# Side-chain changes in a minibinder against a RelE/ParE family toxin

The target is a bacterial type II toxin-antitoxin system RelE/ParE family toxin.

Target sequence: MKVLWHGEARAEANAATAFYNEKQPGLAQRFLDDLEEALRRIRRHPQAYRQMDGEIRKCRVAHFPYGVIYRVRPDFIEVIAVMHLRRSPGYWEQRA

Starting binder sequence: QSPNYILSFDPKTGEAFMIPDYSLPEREALRQARRFFRAAVREARRHGLSKRAIRRIRRRARLILRRIREEYAEQ

Computed backbone of the complex, before any changes:
Amino acid sequence: MKVLWHGEARAEANAATAFYNEKQPGLAQRFLDDLEEALRRIRRHPQAYRQMDGEIRKCRVAHFPYGVIYRVRPDFIEVIAVMHLRRSPGYWEQRA
Amino acid sequence: QSPNYILSFDPKTGEAFMIPDYSLPEREALRQARRFFRAAVREARRHGLSKRAIRRIRRRARLILRRIREEYAEQ
């Protein structure tokens, strides 16, 4: 199943990567590996994680305080945000 | 439309990574990854990074290419 990114979600993933790259060597690569694994789980089981509204779902990025906010469309998965878990939930709603 | 992939390269350390565009056919996803890592090697050389750094970029490239092939094989 295809995965399409909102530009702001890609920007958030890039910002997290830059943050971890400054923390210590190799940390950004671990974040991206775990982000890719989360996306792989979403591609394999798109409806495994359901939010209260039934359309928007969240899959945690292992070992990091981030979640992938996504929606399942008929032919693709729409990545709406790569959200730091300390941010207010729902700030991404206007992207939908 | 928004791009469907993530690209990261740090010219100080030579760390290079991407999340592939799985909306593409496998052949195109592989081509995109090869293009990115060839560019990362060129940039690393321009910034005077060591042969060890270049080898790390190439090792990462092989890992990403393997991940792409594995993902499409599981279709």
């Amino acid at each position: 199943m295809k995965v399409l990114w909102h530009g702001e979600a890609r920007a958030e993933a890039n910002a997290a990567t830059a943050f971890y790259n400054e923390k210590q060597p190799g940390l950004a690569q671990r974040f991206l590996d775990d982000l890719e694994e989360a996306l792989r789980r979403i591609r394999r089981h798109p409806q495994a994680y359901r939010q209260m509204d039934g359309e928007i779902r969240k899959c945690r990025v292992a070992h990091f305080p981030y979640g992938v906010i996504y929606r399942v469309r008929p032919d693709f998965i729409e990545v709406i945000a790569v959200m730091h878990l300390r941010r207010s939930p729902g700030y991404w709603e206007q992207r939908a | 439309q928004s791009p469907n992939y993530i690209l990261s390269f740090d010219p100080k350390t030579g760390e290079a990574f991407m999340i592939p565009d799985y909306s593409l056919p496998e052949r195109e996803a592989l081509r995109q990854a090869r293009r990115f890592f060839r560019a990362a090697v060129r940039e690393a050389r321009r910034h005077g990074l060591s042969k060890r750094a270049i080898r790390r970029i190439r090792r990462r490239a092989r890992l990403i290419l393997r991940r792409i092939r594995e993902e499409y094989a599981e279709q």

All structures and binding effects described here are computed predictions, and none has been measured in an experiment.

## 1. Y to A at position 5

The binder's Y5 sits in a loop near the N terminus. The starting design cannot be placed reliably on the target, so there are no contacts to assign to this tyrosine. With alanine, predicted affinity rises sharply, and the variant becomes the template.

A5 only grazes target R10, which hardly accounts for so large a gain. Perhaps the bulky ring keeps the loop from settling against the target.

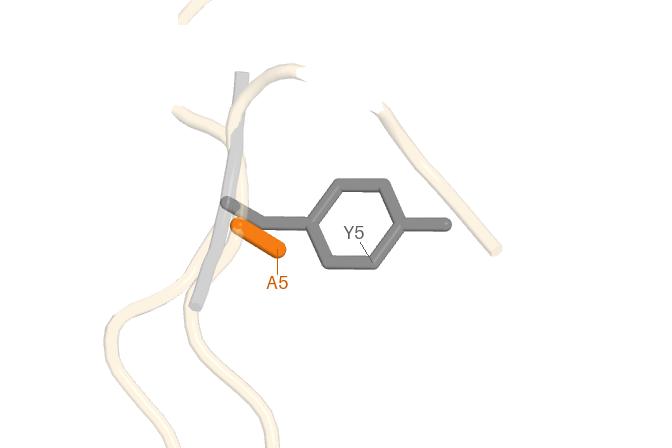
Y to A at binder position 5, with the old side chain gray and the new one orange; target residues, blue in close-ups, are too distant to be drawn here. In every panel, a dashed line is a polar contact in that particular model; the description keeps to bonds found in a majority of the models.

## 2. N to H at position 4

In the same loop, binder N4 lies against target L4 and W5 and hydrogen-bonds to the W5 backbone. The histidine variant ranks far worse, so asparagine stays.

H4 makes the same kinds of contact, backbone bond included, but binder I6 loses its packing on target A13. The larger ring may displace the following strand a little, although the contacts explain the size of the penalty poorly.

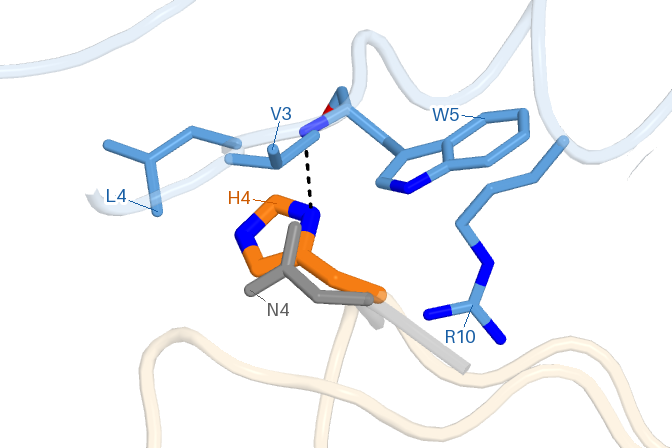
N to H at binder position 4, beside target V3, L4, W5 and R10.

## 3. D to S at position 10

D10, on the binder's first strand, forms a hydrogen bond with target N21. Serine is predicted to be tolerated, with no real gain, and the template is unchanged.

The shorter side chain has no lasting contact with the target. Either the aspartate's bond is worth little, or shedding the charge makes up for its loss.

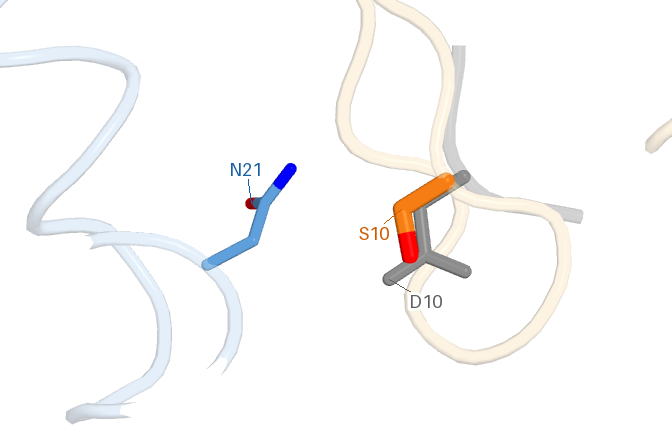
D to S at binder position 10, with target N21.

## 4. I to M at position 6

Also on the first strand, binder I6 rests against target W5, R10 and A13. Predicted affinity falls steeply with methionine, and the change is dropped.

Of those three partners, M6 keeps only A13. Both side chains are hydrophobic, so shape is the likely issue: the compact, beta-branched isoleucine meets several surfaces at once, which the flexible, unbranched methionine apparently cannot do here.

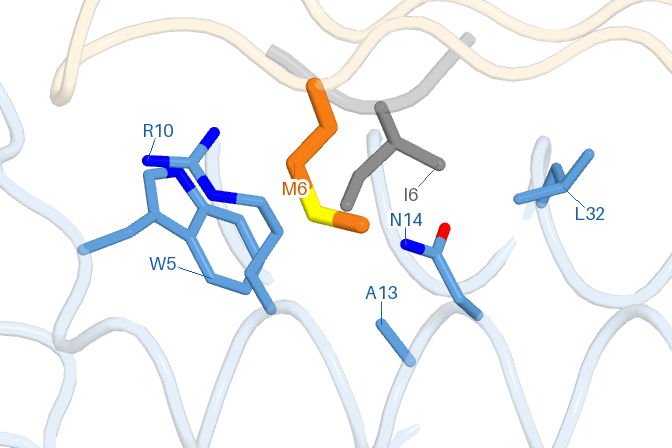
I to M at binder position 6, among target W5, R10, A13, N14 and L32.

## 5. D to N at position 10

The template still has D10, hydrogen-bonded to target N21, and this change swaps its carboxylate for an amide of similar size. The variant ranks better and becomes the template.

N10 makes only marginal contact with target N21 in this model, so added contacts do not explain the gain. Nor does charge removal alone, since serine is neutral too. The position may suit an uncharged polar group long enough to reach toward N21.

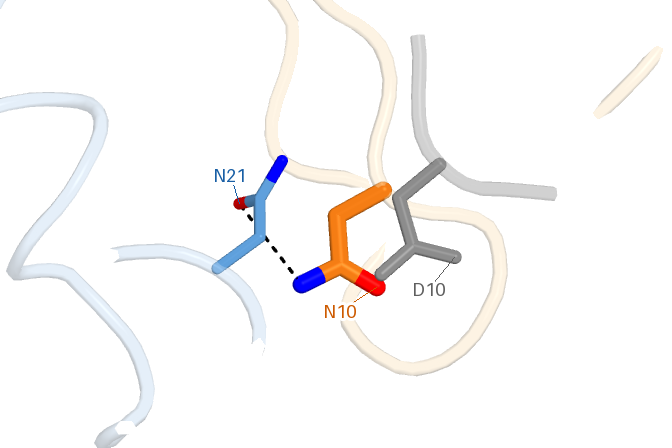
D to N at binder position 10, next to target N21.

## 6. F to Y at position 17

On the binder's second strand, F17 leans on target L32 and D33. Adding a hydroxyl to the ring leaves predicted affinity about where it is, and the template keeps phenylalanine.

Y17 preserves both contacts and adds a hydrogen bond to target D33. That bond probably does little more than replace the ones both groups would otherwise make with water.

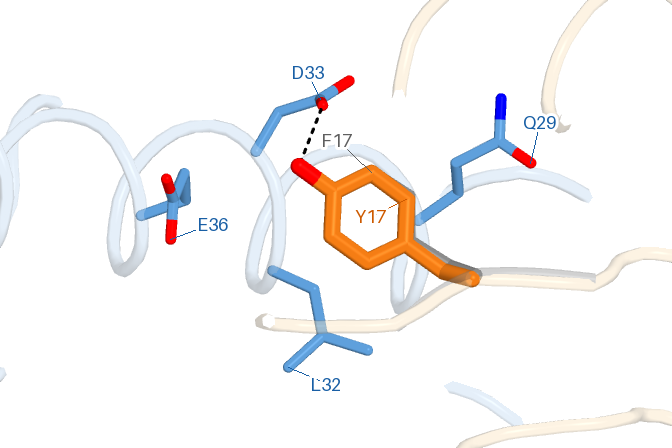
F to Y at binder position 17, facing target Q29, L32, D33 and E36.

## 7. Y to K at position 22

Binder Y22, in the loop after the second strand, hydrogen-bonds to target E36 and lies against target R43. Lysine is predicted to be severely damaging and is not carried forward.

The binder no longer has a dependable placement, so new contacts cannot be read. Lysine could in principle pair with E36, but it removes a broad ring and would bring a positive charge near R43. Either could be responsible.

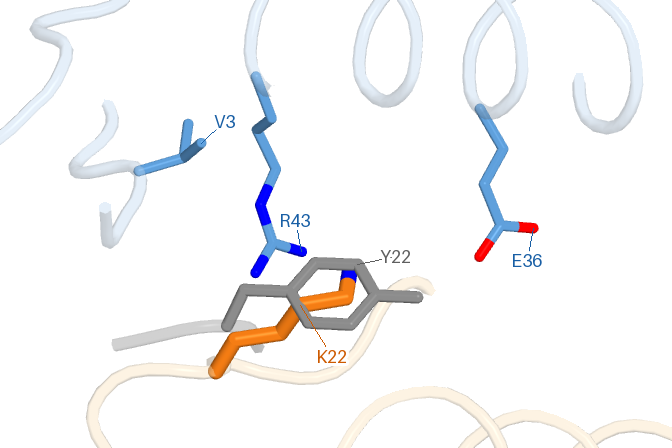
Y to K at binder position 22, with target V3, E36 and R43.

## 8. Y to F at position 22

This change removes only the hydroxyl from binder Y22, the residue that bonds to target E36 and rests on target R43. The variant ranks level with the template, which retains tyrosine.

F22 still lies against R43 but loses the hydrogen bond. Taken together with the lysine result, this suggests that the ring supplies most of the position's value.

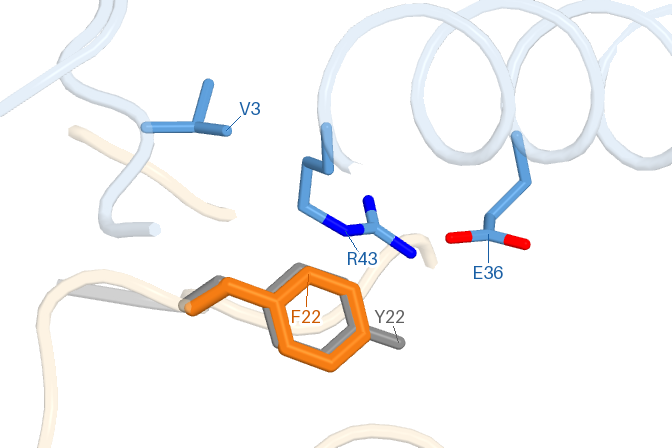
Y to F at binder position 22, with target V3, E36 and R43.

## 9. S to F at position 8

The small S8 on the binder's first strand just brushes target T17, N21 and L32. Phenylalanine is predicted to be advantageous, and it enters the template.

F8 packs against all three residues and target A28, while binder I6 gains contact with target L32. The ring seems to fill a space between two target helices that serine leaves mostly empty. This apparently outweighs a cost at binder R60, which loses its contact with target Q29 and its salt bridge to D33.

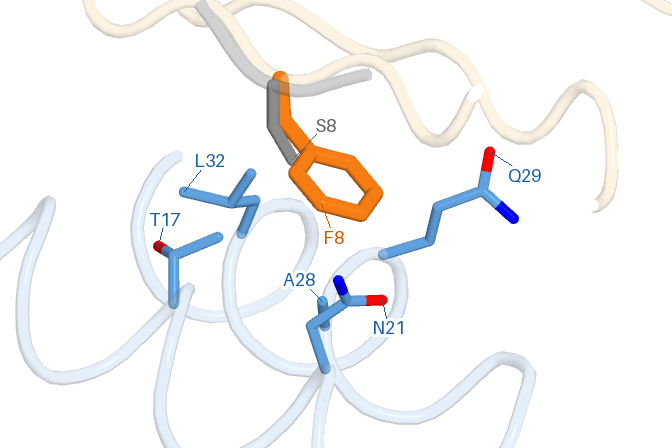
S to F at binder position 8, among target T17, N21, A28, Q29 and L32.

## 10. E to D at position 15

From the second strand, binder E15 hydrogen-bonds to the backbone of target G26 and touches target Q29. Shortening it by one methylene is expected neither to help nor to hurt, so glutamate remains.

D15 keeps both interactions and adds a hydrogen bond to Q29. Either acid can evidently reach the target loop, and again an extra polar bond brings no clear return.

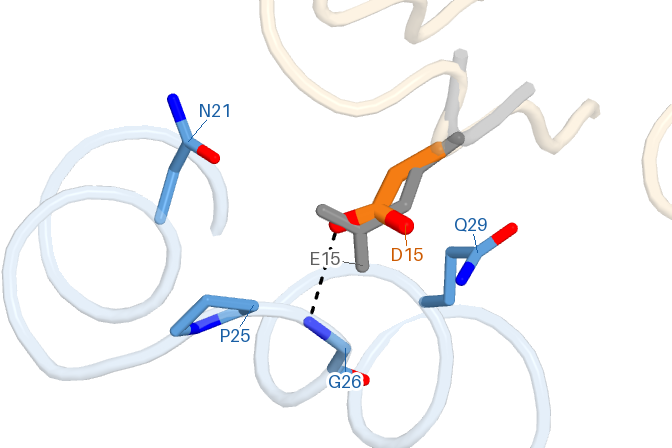
E to D at binder position 15, near target N21, P25, G26 and Q29.

## 11. N to F at position 4

Here a nonpolar ring replaces binder N4, which contacts target L4 and W5 and bonds to the W5 backbone. Predicted affinity falls a long way, and the template stands.

F4 loses all of these interactions and merely skims target R10. Binder A5 now meets W5, and binder I6 lets go of R10, suggesting that the loop rearranges around a side chain unable to form the bond. Binder R60 regains its salt bridge to target D33 without rescuing the variant.

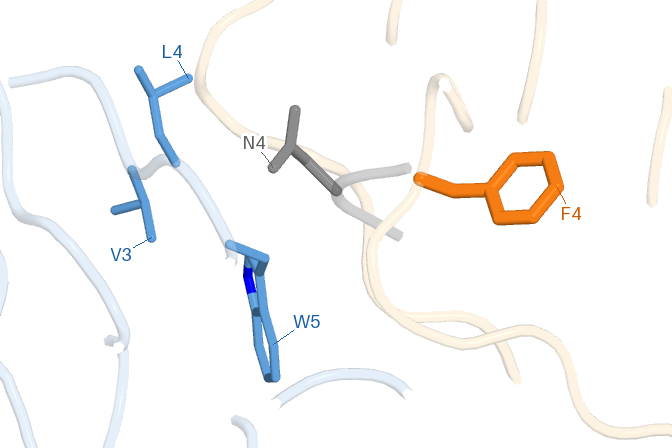
N to F at binder position 4, beside target V3, L4 and W5.

## 12. E to H at position 71

E71, on the binder's second helix, packs against target R43 and forms salt bridges with both R43 and R44. Histidine ranks about the same and is not adopted.

H71 gives up the salt bridges but keeps the packing on R43 and hydrogen-bonds to it. Ion pairs pay a price for shedding water, which may be why a neutral polar partner serves about as well.

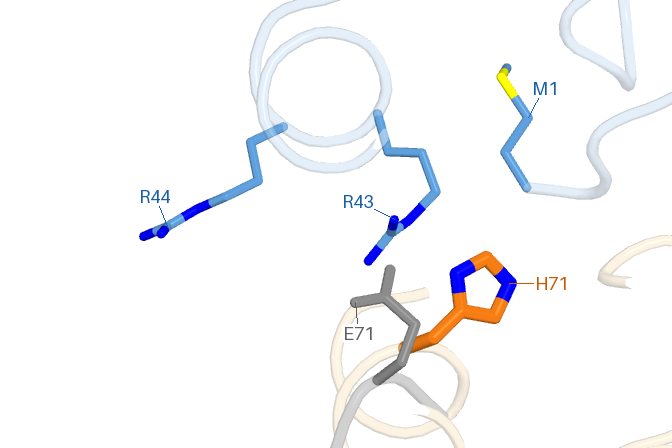
E to H at binder position 71, with target M1, R43 and R44.

## 13. N to M at position 4

Methionine puts a flexible, nonpolar chain where binder N4 touches target L4 and W5 and bonds to the latter's backbone. The change is expected to hurt and is left out.

M4 packs against target W5 and R10, but the L4 contact and backbone bond are gone, and binder I6 slips off target A13 and L32. Flexibility may make methionine less costly than the two rings. All three replacements disturb I6, so asparagine's small size and hydrogen bond may together position the strand.

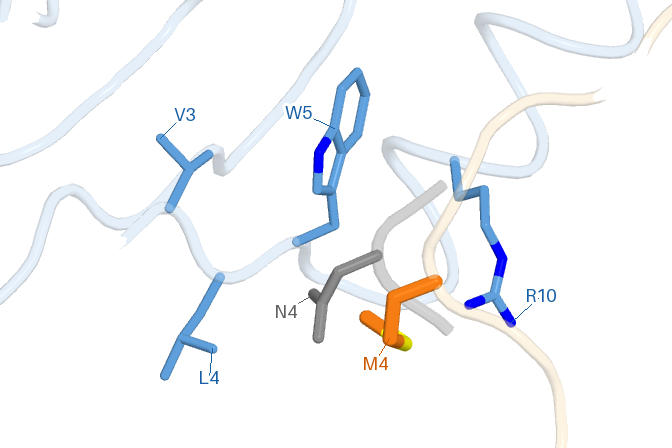
N to M at binder position 4, beside target V3, L4, W5 and R10.

## 14. P to I at position 20

Binder P20, in the loop just past the second strand, scarcely reaches target E36. Isoleucine is predicted to be tolerated but offers no advantage, and proline stays.

I20 packs against E36 and bonds to it through its own backbone, which now has the NH that proline lacks. Binder I19, Y22 and E71 gain packing on target L32, E36 and R40, respectively. However, binder I6 loses target A13 and L32, and I19 loses target L39, so gains and losses plausibly cancel.

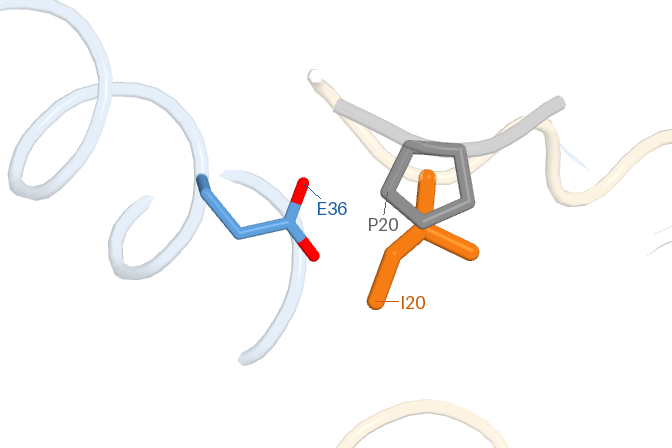
P to I at binder position 20, next to target E36.

## 15. S to V at position 23

Further along that loop, binder S23 has only glancing contact with target K2, V3 and L4. With valine the design ranks much worse, and the template keeps serine.

V23 packs against target L4, while binder I6 loses target A13 and L32. A branched side chain may crowd this edge or alter the loop's shape. The contacts leave the cause uncertain, since the same I6 losses are tolerated in the position 20 variant.

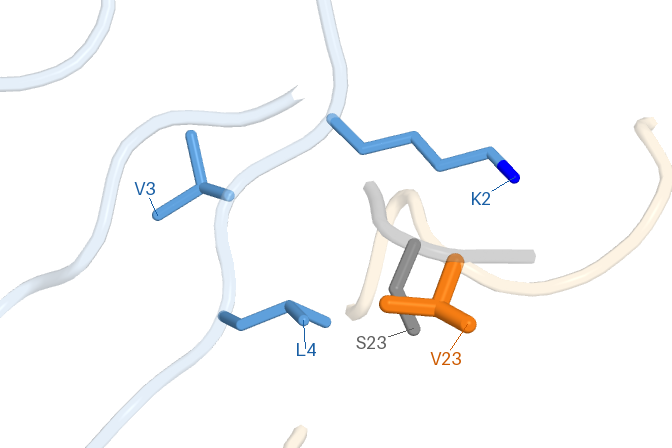
S to V at binder position 23, near target K2, V3 and L4.

## 16. F to T at position 17

In the current template, binder F17 covers target Q29, L32 and D33. Predicted affinity rises with the smaller threonine, and this variant takes over as the template.

Binder T17 still touches Q29 and L32 but no longer D33. Binder R60 recovers its salt bridge to D33 and its packing on Q29, and binder I19 gains L32. The likely benefit is room for these neighbours, which neither phenylalanine nor tyrosine would free up.

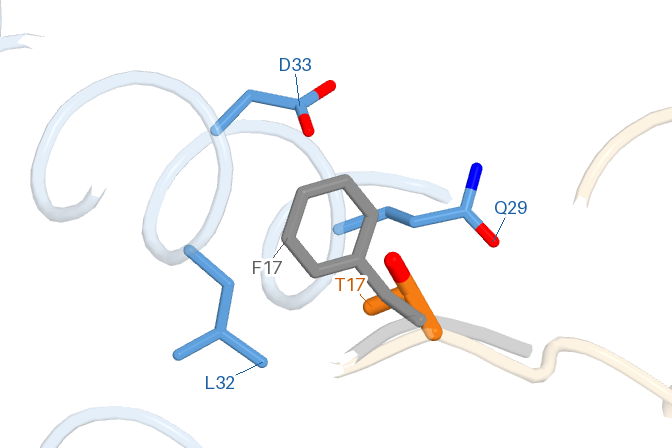
F to T at binder position 17, facing target Q29, L32 and D33.

## 17. P to Q at position 3

P3, in the binder's N-terminal loop, sits at the fringe of target W5 and R10. Glutamine makes no appreciable difference to predicted affinity and is not kept.

Q3 forms a hydrogen bond from its backbone to target R10. Any benefit may be offset by the loss of proline's rigidity.

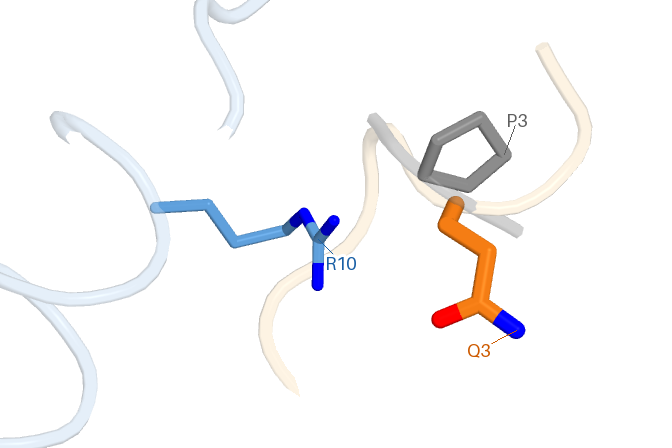
P to Q at binder position 3, with target R10.

## The resulting design

The best design overall is variant 16, which ranks far better than the start and has a confidently predicted interface. It carries Y to A at position 5, S to F at position 8, D to N at position 10 and F to T at position 17.

Final binder sequence: QSPNAILFFNPKTGEATMIPDYSLPEREALRQARRFFRAAVREARRHGLSKRAIRRIRRRARLILRRIREEYAEQ

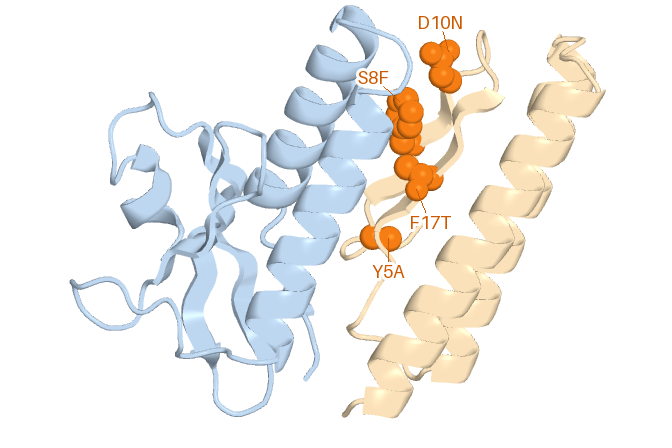
The whole final complex, with the target pale blue, the binder pale orange and the side chains that differ from the start as orange spheres.

## What this target wants from a binder

The predictions favor a hydrophobic centre presented by the binder's two strands. Branched I6 meets target W5, R10 and A13, aromatic F8 meets target T17, N21 and A28, and I19 meets target L35, E36 and L39. All three converge on target L32. Beside them, a small threonine is preferred to a ring at binder position 17.

In the binder's loops, the models favor asparagine at position 4, bonded to the target W5 backbone, small residues at positions 5 and 23, and an aromatic ring at position 22 against target R43.

Polar contacts complete the interface. Asparagine ranks best of the residues tried at binder position 10 and bonds to target N21 in the final model, while either acid serves at position 15. Binder R60 and R67 pair with target D33, binder E71 with target R40 and R43, and binder E74 with target R44. Of these helix residues only E71 is varied, and its charge appears dispensable.

The predictions argue against larger side chains at binder position 4, tyrosine at 5, methionine at 6, lysine at 22 and valine at 23. They give little reward for simply adding hydrogen bonds, and favor side chains that fit the available space while leaving their neighbours room to pack.